# Mutating a minibinder against a bacterial thioesterase

The target was a bacterial thioesterase.

Target sequence: MNLSEITSYIHDHIPLTSHLGAVVESFDGEMVSISAPLNPNLNHRNTAFGGSISALGILSGWTLLFLKLQESGIKNRLVIQKSSFDFQDPVDDDFKATCALPDTETWEKFIKTLTRHGRARITVQSRIESSSGTGGNHEGVYVAIVLKENESV

Starting minibinder: SKEEDEIAHKLLDKIVEKAKKGKGEIPLSNEQLKILKKFVDENGLDEVRPLEKDEKENLVVKLEVWEDENGKYHLKFRLVKE

Predicted starting complex, target first:
Amino acid sequence: MNLSEITSYIHDHIPLTSHLGAVVESFDGEMVSISAPLNPNLNHRNTAFGGSISALGILSGWTLLFLKLQESGIKNRLVIQKSSFDFQDPVDDDFKATCALPDTETWEKFIKTLTRHGRARITVQSRIESSSGTGGNHEGVYVAIVLKENESV
Amino acid sequence: SKEEDEIAHKLLDKIVEKAKKGKGEIPLSNEQLKILKKFVDENGLDEVRPLEKDEKENLVVKLEVWEDENGKYHLKFRLVKE
Repeated sequence: MNLSEITSYIHDHIPLTSHLGAVVESFDGEMVSISAPLNPNLNHRNTAFGGSISALGILSGWTLLFLKLQESGIKNRLVIQKSSFDFQDPVDDDFKATCALPDTETWEKFIKTLTRHGRARITVQSRIESSSGTGGNHEGVYVAIVLKENESV
Repeated sequence: SKEEDEIAHKLLDKIVEKAKKGKGEIPLSNEQLKILKKFVDENGLDEVRPLEKDEKENLVVKLEVWEDENGKYHLKFRLVKE
């Protein structure tokens, strides 16, 4: 899937992300970047709503893992189990979440467990930034479940 | 450790095979159960999905591993259909 197709897939299956204005900007096989505009995500102080920032963090981890699991050819269901966000500076401009794979050993253990036992858990970190500074950091604990041909994602 | 992880992987394989035969228990040492509990907790493996080629339906092995007040570890498991 190219970036436009990934963005459309996310909007179609998670309609809130179209209202967020999320756009997948890049994916290089190890890191994903997803942007969102400030304007539809304003809070009462004319900065980015914390819920929108958090949602983009969640989405970046989800999208990274979704793409990597597709590359691995594993039919799966992927859900977040735990989300935490450490807010830093107010975000007063368009913003971006970046999420990278953890180290190779962590990724290999996750894939081994997933393919051997049909279920596995992995934690990934995302960073939220804008032109005005650091919005904060997200930590997501995600669970993948191997699906059979007849099961819905 | 990597060695403990491999022990846990093999124990889970054995648990799945016993569960498919209708068993709910397997004799394991206290040390094996301690290793298993750590691995299960770290990886969210209180539910395991058998991935074998001949799986009939969406089967799940549910398992519980716990330590009692005397430091003895316990295991029970069962096969369920989802």

All structures and binding outcomes described here were predicted by computer, not measured.

## Round 1: E6Q

Glu6, in the binder's first helix, formed salt bridges with target Lys112 and Arg116. As modeled, E6Q appeared to leave binding unaffected, and the starting design remained the running best. Gln6 made no steady target contact, suggesting that those bridges contributed little.

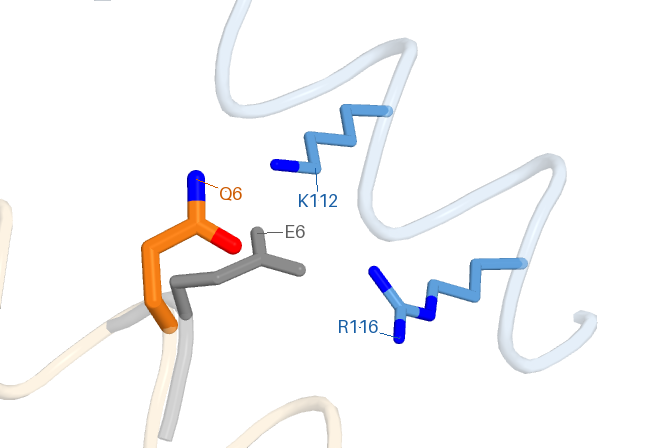
E6Q is shown with the old side chain in gray, the new one in orange, and target Lys112 and Arg116 in blue. Each close-up shows one of several predicted models, with close polar atoms joined by dashes; the text goes by what most predictions agree on, which may be fewer bonds.

## Round 2: L45F and R49K

Binder Leu45, in a loop, packed against target Thr113, His117 and Arg119. Arg49, in the first strand, made a backbone-to-backbone hydrogen bond with target His117, packed against Gly118 and Ile145, hydrogen-bonded to the Val146 backbone and formed a salt bridge with Glu151.

With L45F and R49K, the modeled binder plausibly bound worse, and both were dropped. Phe45 lay against target Arg119, Arg121 and Val143, leaving Thr113 and His117, while Lys49 lost only the Ile145 contact. Either the displaced ring or the slimmer lysine could have been responsible.

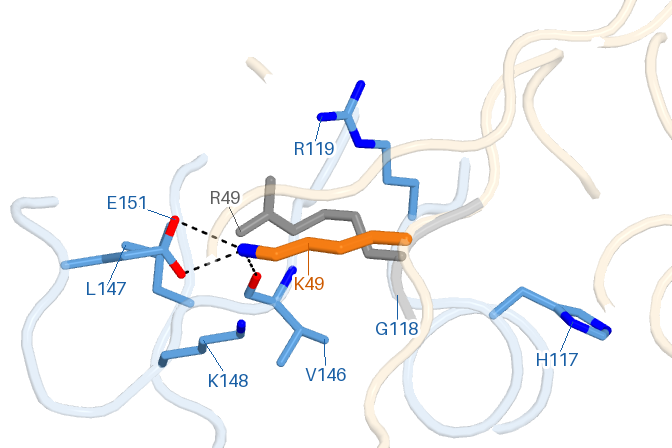
R49K is shown with target residues including His117, Gly118, Val146 and Glu151.

## Round 3: L12N and R49H

Leu12, in the binder's first helix, packed against target His117, while Arg49 reached to Val146 and Glu151. These mutations presumably made the binder far inferior to the running best in predicted binding, and neither was kept.

Asn12 still touched His117 and added a hydrogen bond, but His49 lost the Val146 bond and the Glu151 salt bridge. Histidine is shorter than arginine and usually neutral, which may explain the loss, though a polar residue at 12 could also have hurt.

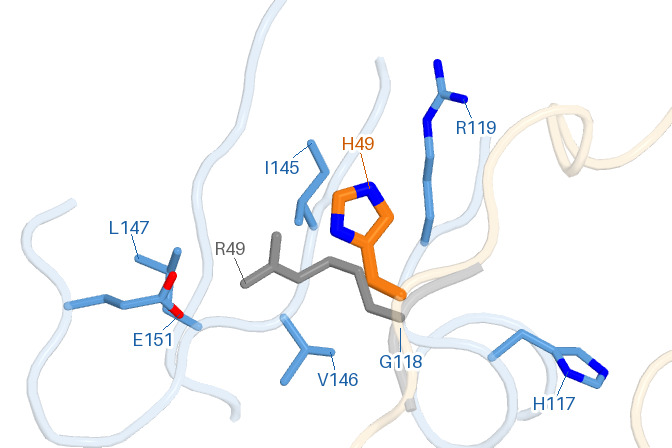
R49H is shown with target His117, Gly118, Arg119, Ile145 and Glu151 among the residues drawn.

## Round 4: H9D and N43Y

Binder His9, in the first helix, packed against target Lys112, Thr113 and Arg116 and hydrogen-bonded to His117. Asn43, in the second helix, touched target Thr113. Together, H9D and N43Y produced looser predicted binding, and the pair was discarded.

Asp9 formed a salt bridge with Lys112 and retained the Arg116 and His117 contacts, but left Thr113. Tyr43 packed against Lys109 and Thr113, with a backbone hydrogen bond to Arg121. Losing the histidine ring may have outweighed these gains, but this round could not separate the mutations.

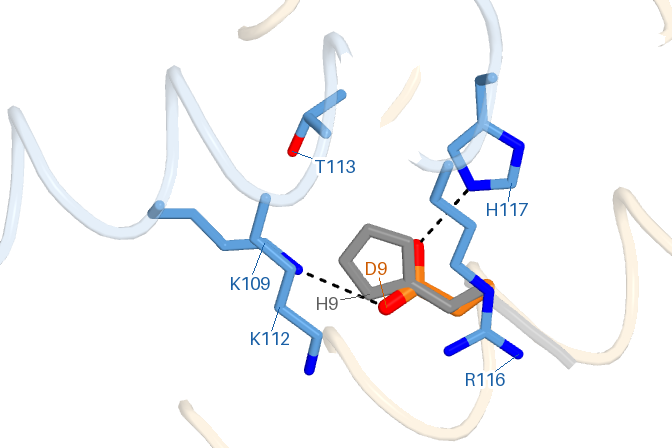
H9D is shown with target Lys109, Lys112, Thr113, Arg116 and His117.

## Round 5: L12R

Binder Leu12 offered target His117 a nonpolar surface. L12R was predicted to reduce affinity sharply and was not retained. The binder could no longer be placed confidently, so no new contacts could be read. A long, charged side chain probably suited this spot poorly, consistent with the earlier polar Asn12 variant.

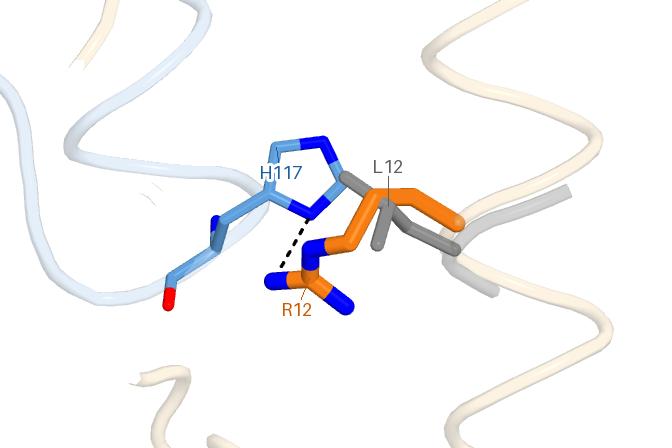
L12R is shown with target His117.

## Round 6: V48A

Val48, in the binder's first strand, also packed against target His117. V48A rendered the binder less potent in the prediction, so valine stayed. Ala48 only grazed the histidine, suggesting that valine's branched side chain was needed to fill the space beside the ring.

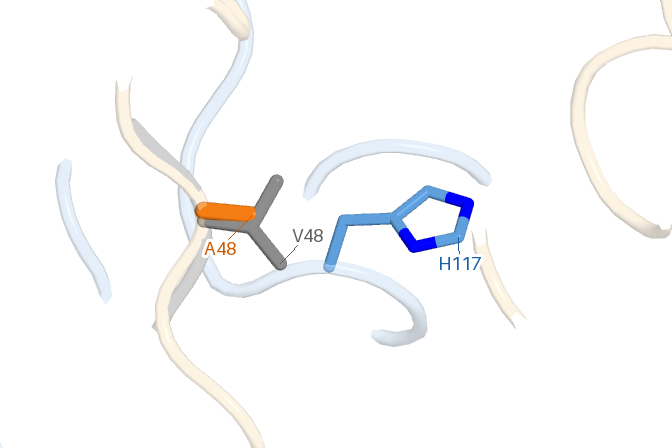
V48A is shown with target His117.

## Round 7: V16K and K56P

Neither binder Val16, in the first helix, nor Lys56, in a loop, had a steady target contact. Modeled together, V16K and K56P appeared to enhance binding, and this design became the running best.

Lys16 hydrogen-bonded to target His117 and the Arg116 backbone, while Pro56 just brushed Lys148. A few contacts disappeared, including that of binder Leu45 with His117. Lysine's reach may have supplied useful bonds, and proline may have stiffened the loop, but neither was tested alone.

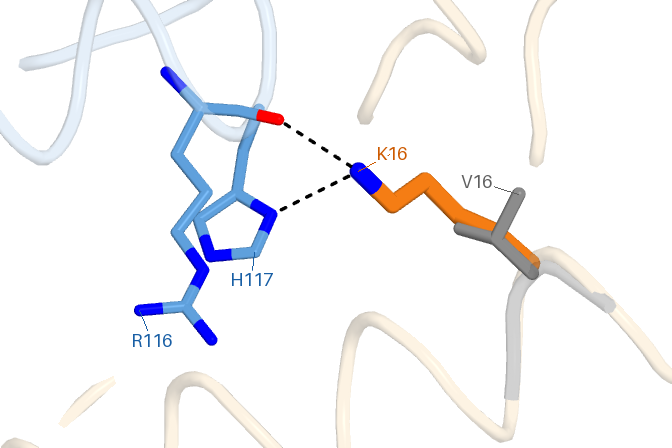
V16K is shown with target Arg116 and His117.

## Round 8: R49T

Binder Arg49 still engaged target His117, Gly118, Ile145, Val146 and Glu151. With R49T alone, the computed design plausibly bound worse, and arginine stayed.

Thr49 retained only the backbone bond to His117, and nearby binder Leu51 lost its contact with Val146. This single mutation indicated that the side chain mattered, probably because threonine lacked both the reach and the charge to serve that patch.

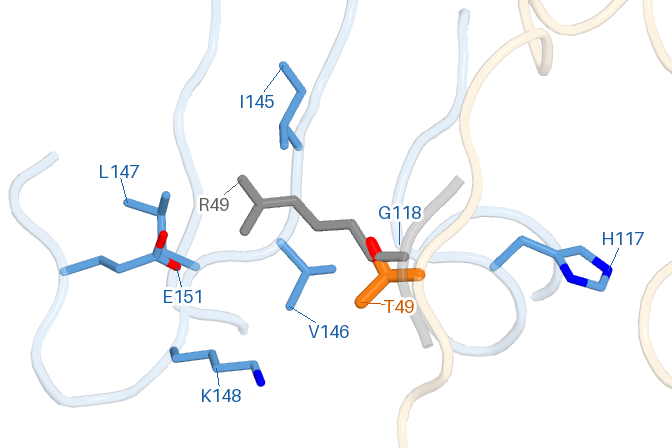
R49T is shown with target residues including His117, Ile145, Val146 and Glu151.

## Round 9: F39Y and E42D

In the binder's second helix, Phe39 lightly touched target Thr113, and Glu42 grazed Arg121. In predicted binding, F39Y with E42D left the design far inferior to the running best, and both were dropped.

Tyr39 packed against Lys109 and Thr113 and hydrogen-bonded to the latter, while Asp42 still only grazed Arg121. These contacts did not explain the decline.

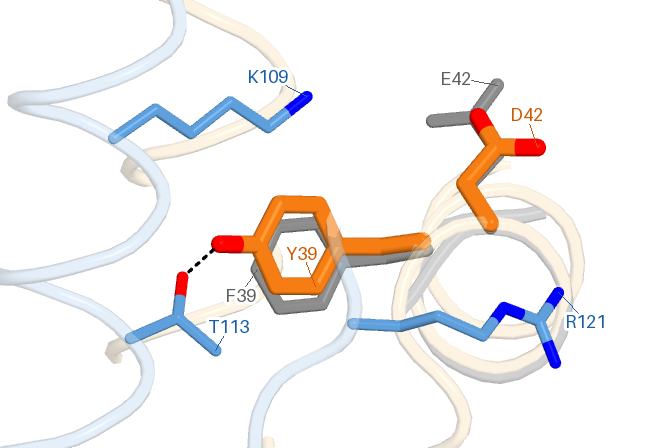
F39Y and E42D are shown with target Lys109, Thr113 and Arg121.

## Round 10: N43Y

In the running best, binder Asn43 packed against target Thr113 and shared a backbone hydrogen bond with Arg121. N43Y alone produced tighter predicted binding and was carried forward.

Tyr43 kept both contacts and added packing against Lys109, while binder Phe39 settled onto Thr113. The broad ring probably covered this face of the target helix better. That pointed toward H9D as the liability in round 4, although the surrounding design had since changed.

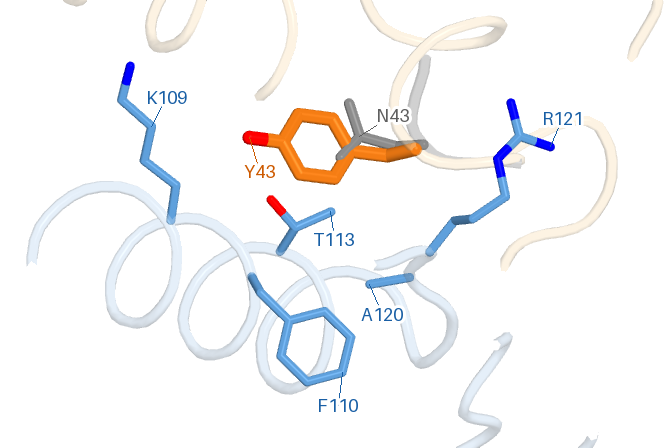
N43Y is shown with target Lys109, Phe110, Thr113, Ala120 and Arg121.

## Round 11: K2D and P50I

Lys2, at the start of the binder's first helix, brushed target Glu105, and Pro50, in the first strand, had no steady contact. K2D with P50I was predicted to enhance affinity, and both joined the running best.

Asp2 formed a salt bridge with target Lys109, despite lying near the like charge of Glu105. Ile50 grazed Lys148, and binder Arg49 gained packing against Gly118. The new bridge may have helped, as may isoleucine's preference for strands.

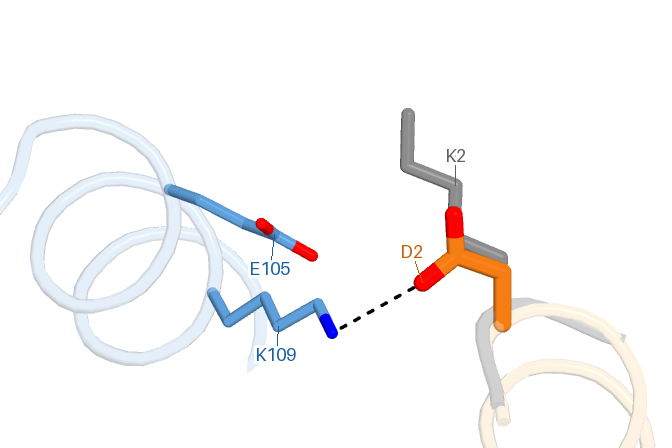
K2D is shown with target Glu105 and Lys109.

## Round 12: K16H and R49N

Binder Lys16 hydrogen-bonded to target Arg116 and His117, and Arg49 spanned His117 to Glu151. K16H with R49N rendered the binder much less potent in the model, and neither was kept.

His16 made no steady contact. Asn49 held on to His117 and Gly118 but lost Ile145, Val146 and Glu151. Both replacements were probably too short, though their separate costs were unknown.

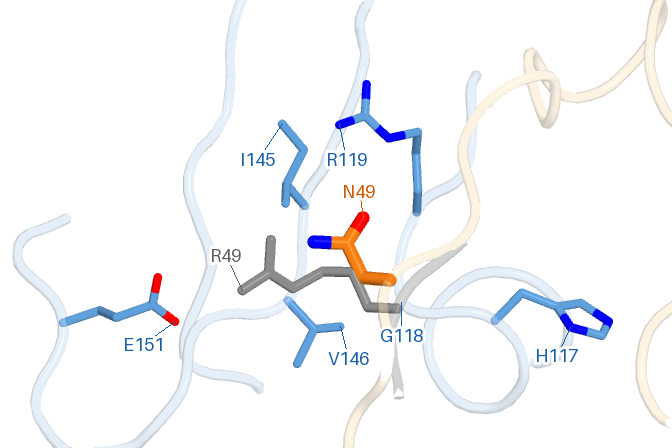
R49N is shown with target residues including His117, Gly118, Ile145, Val146 and Glu151.

## Round 13: Q32D

Gln32, in the binder's second helix, had no steady target contact. Q32D appeared to leave modeled binding about the same and was not adopted. Asp32 made no contact either, so its charge was probably too distant to matter.

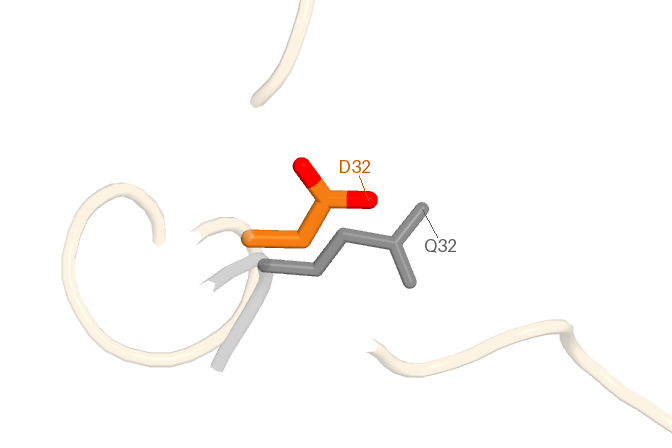
Q32D is shown with no target residue close enough to be drawn.

## Round 14: L45N and E55R

Among the binder's loop residues, Leu45 packed against target Thr113 and Arg119, and Glu55 hydrogen-bonded through its backbone to Lys148. With L45N and E55R, the predicted design plausibly bound worse, and both were dropped.

Asn45 traded that packing for a hydrogen bond to the Arg119 backbone. Arg55 kept the backbone bond but brought positive charge near Lys148. Either lost packing or repulsion could have contributed.

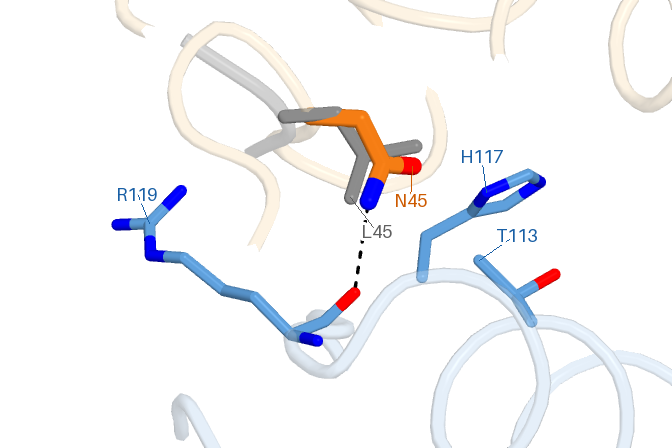
L45N is shown with target Thr113, His117 and Arg119.

## Round 15: E6L

Binder Glu6 still formed salt bridges with target Lys112 and Arg116. E6L presumably left predicted binding on par with the running best, which stayed unchanged. Like glutamine, leucine made no steady contact here, again suggesting that the bridges were dispensable.

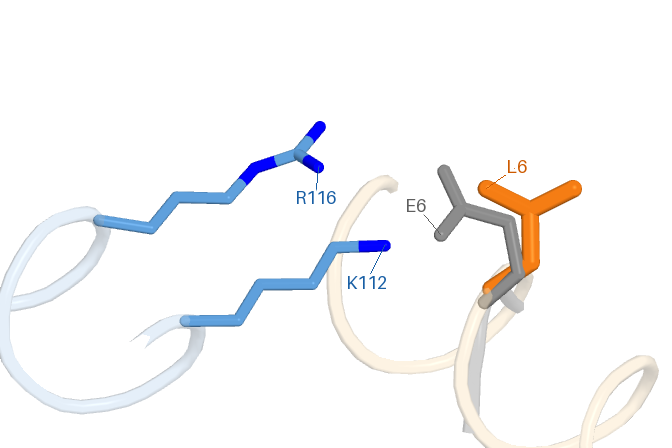
E6L is shown with target Lys112 and Arg116.

## Round 16: E55P and E57P

Binder loop residues Glu55 and Glu57 each made a backbone hydrogen bond to target Lys148. E55P with E57P produced looser predicted binding and was not retained.

Pro55 packed against target Glu149, Pro57 made no steady contact, and binder Asn58 left Glu151. Proline restricts backbone shape, so the pair may have bent the loop away from Lys148.

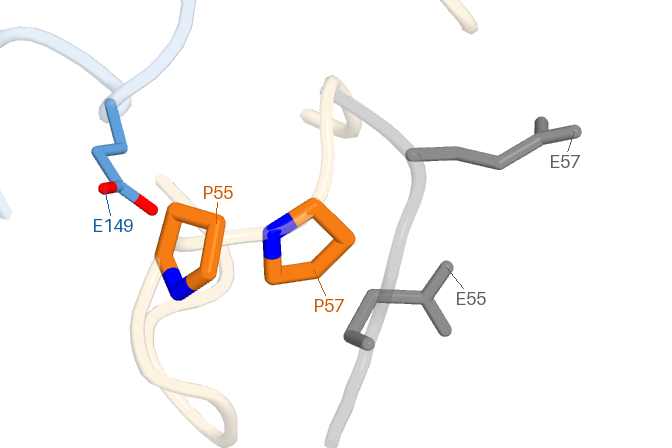
E55P and E57P are shown with target Glu149, with the old binder laid onto the new pose.

## What this target wants from a binder

The best design came from round 11 and carried K2D, V16K, N43Y, P50I and K56P. It had a confidently modeled interface and was predicted to bind far better than the start.

Final sequence: SDEEDEIAHKLLDKIKEKAKKGKGEIPLSNEQLKILKKFVDEYGLDEVRILEKDEPENLVVKLEVWEDENGKYHLKFRLVKE

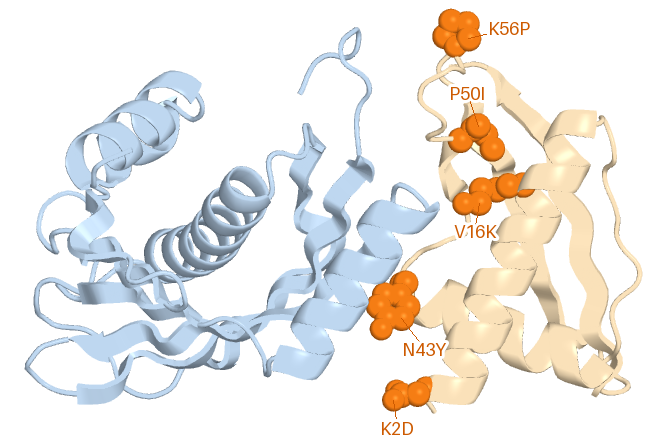
The final complex is shown with the target in pale blue, the binder in pale orange, and side chains that differ from the start as orange spheres.

The predictions favored surrounding target His117, with nonpolar binder Leu12 and Val48 packing against it and binder Arg49 bonding to its backbone. Arginine's length and charge also reached target Ile145, Val146 and Glu151, and every design that replaced it fared worse. Around target Thr113, the predictions favored an aromatic Tyr43 on the binder and, less certainly, keeping His9 and Leu45.

Binder Lys16, bonding to target Arg116 and His117, and Asp2, pairing with target Lys109, were favored only alongside Pro56 and Ile50, respectively. Binder positions 6 and 32 tolerated the changes tried.

The predictions argued against arginine at binder position 12, a smaller side chain at 48, shorter ones at 49, prolines at both 55 and 57, and F39Y combined with E42D. Added polar contacts alone were no guarantee of better predicted binding.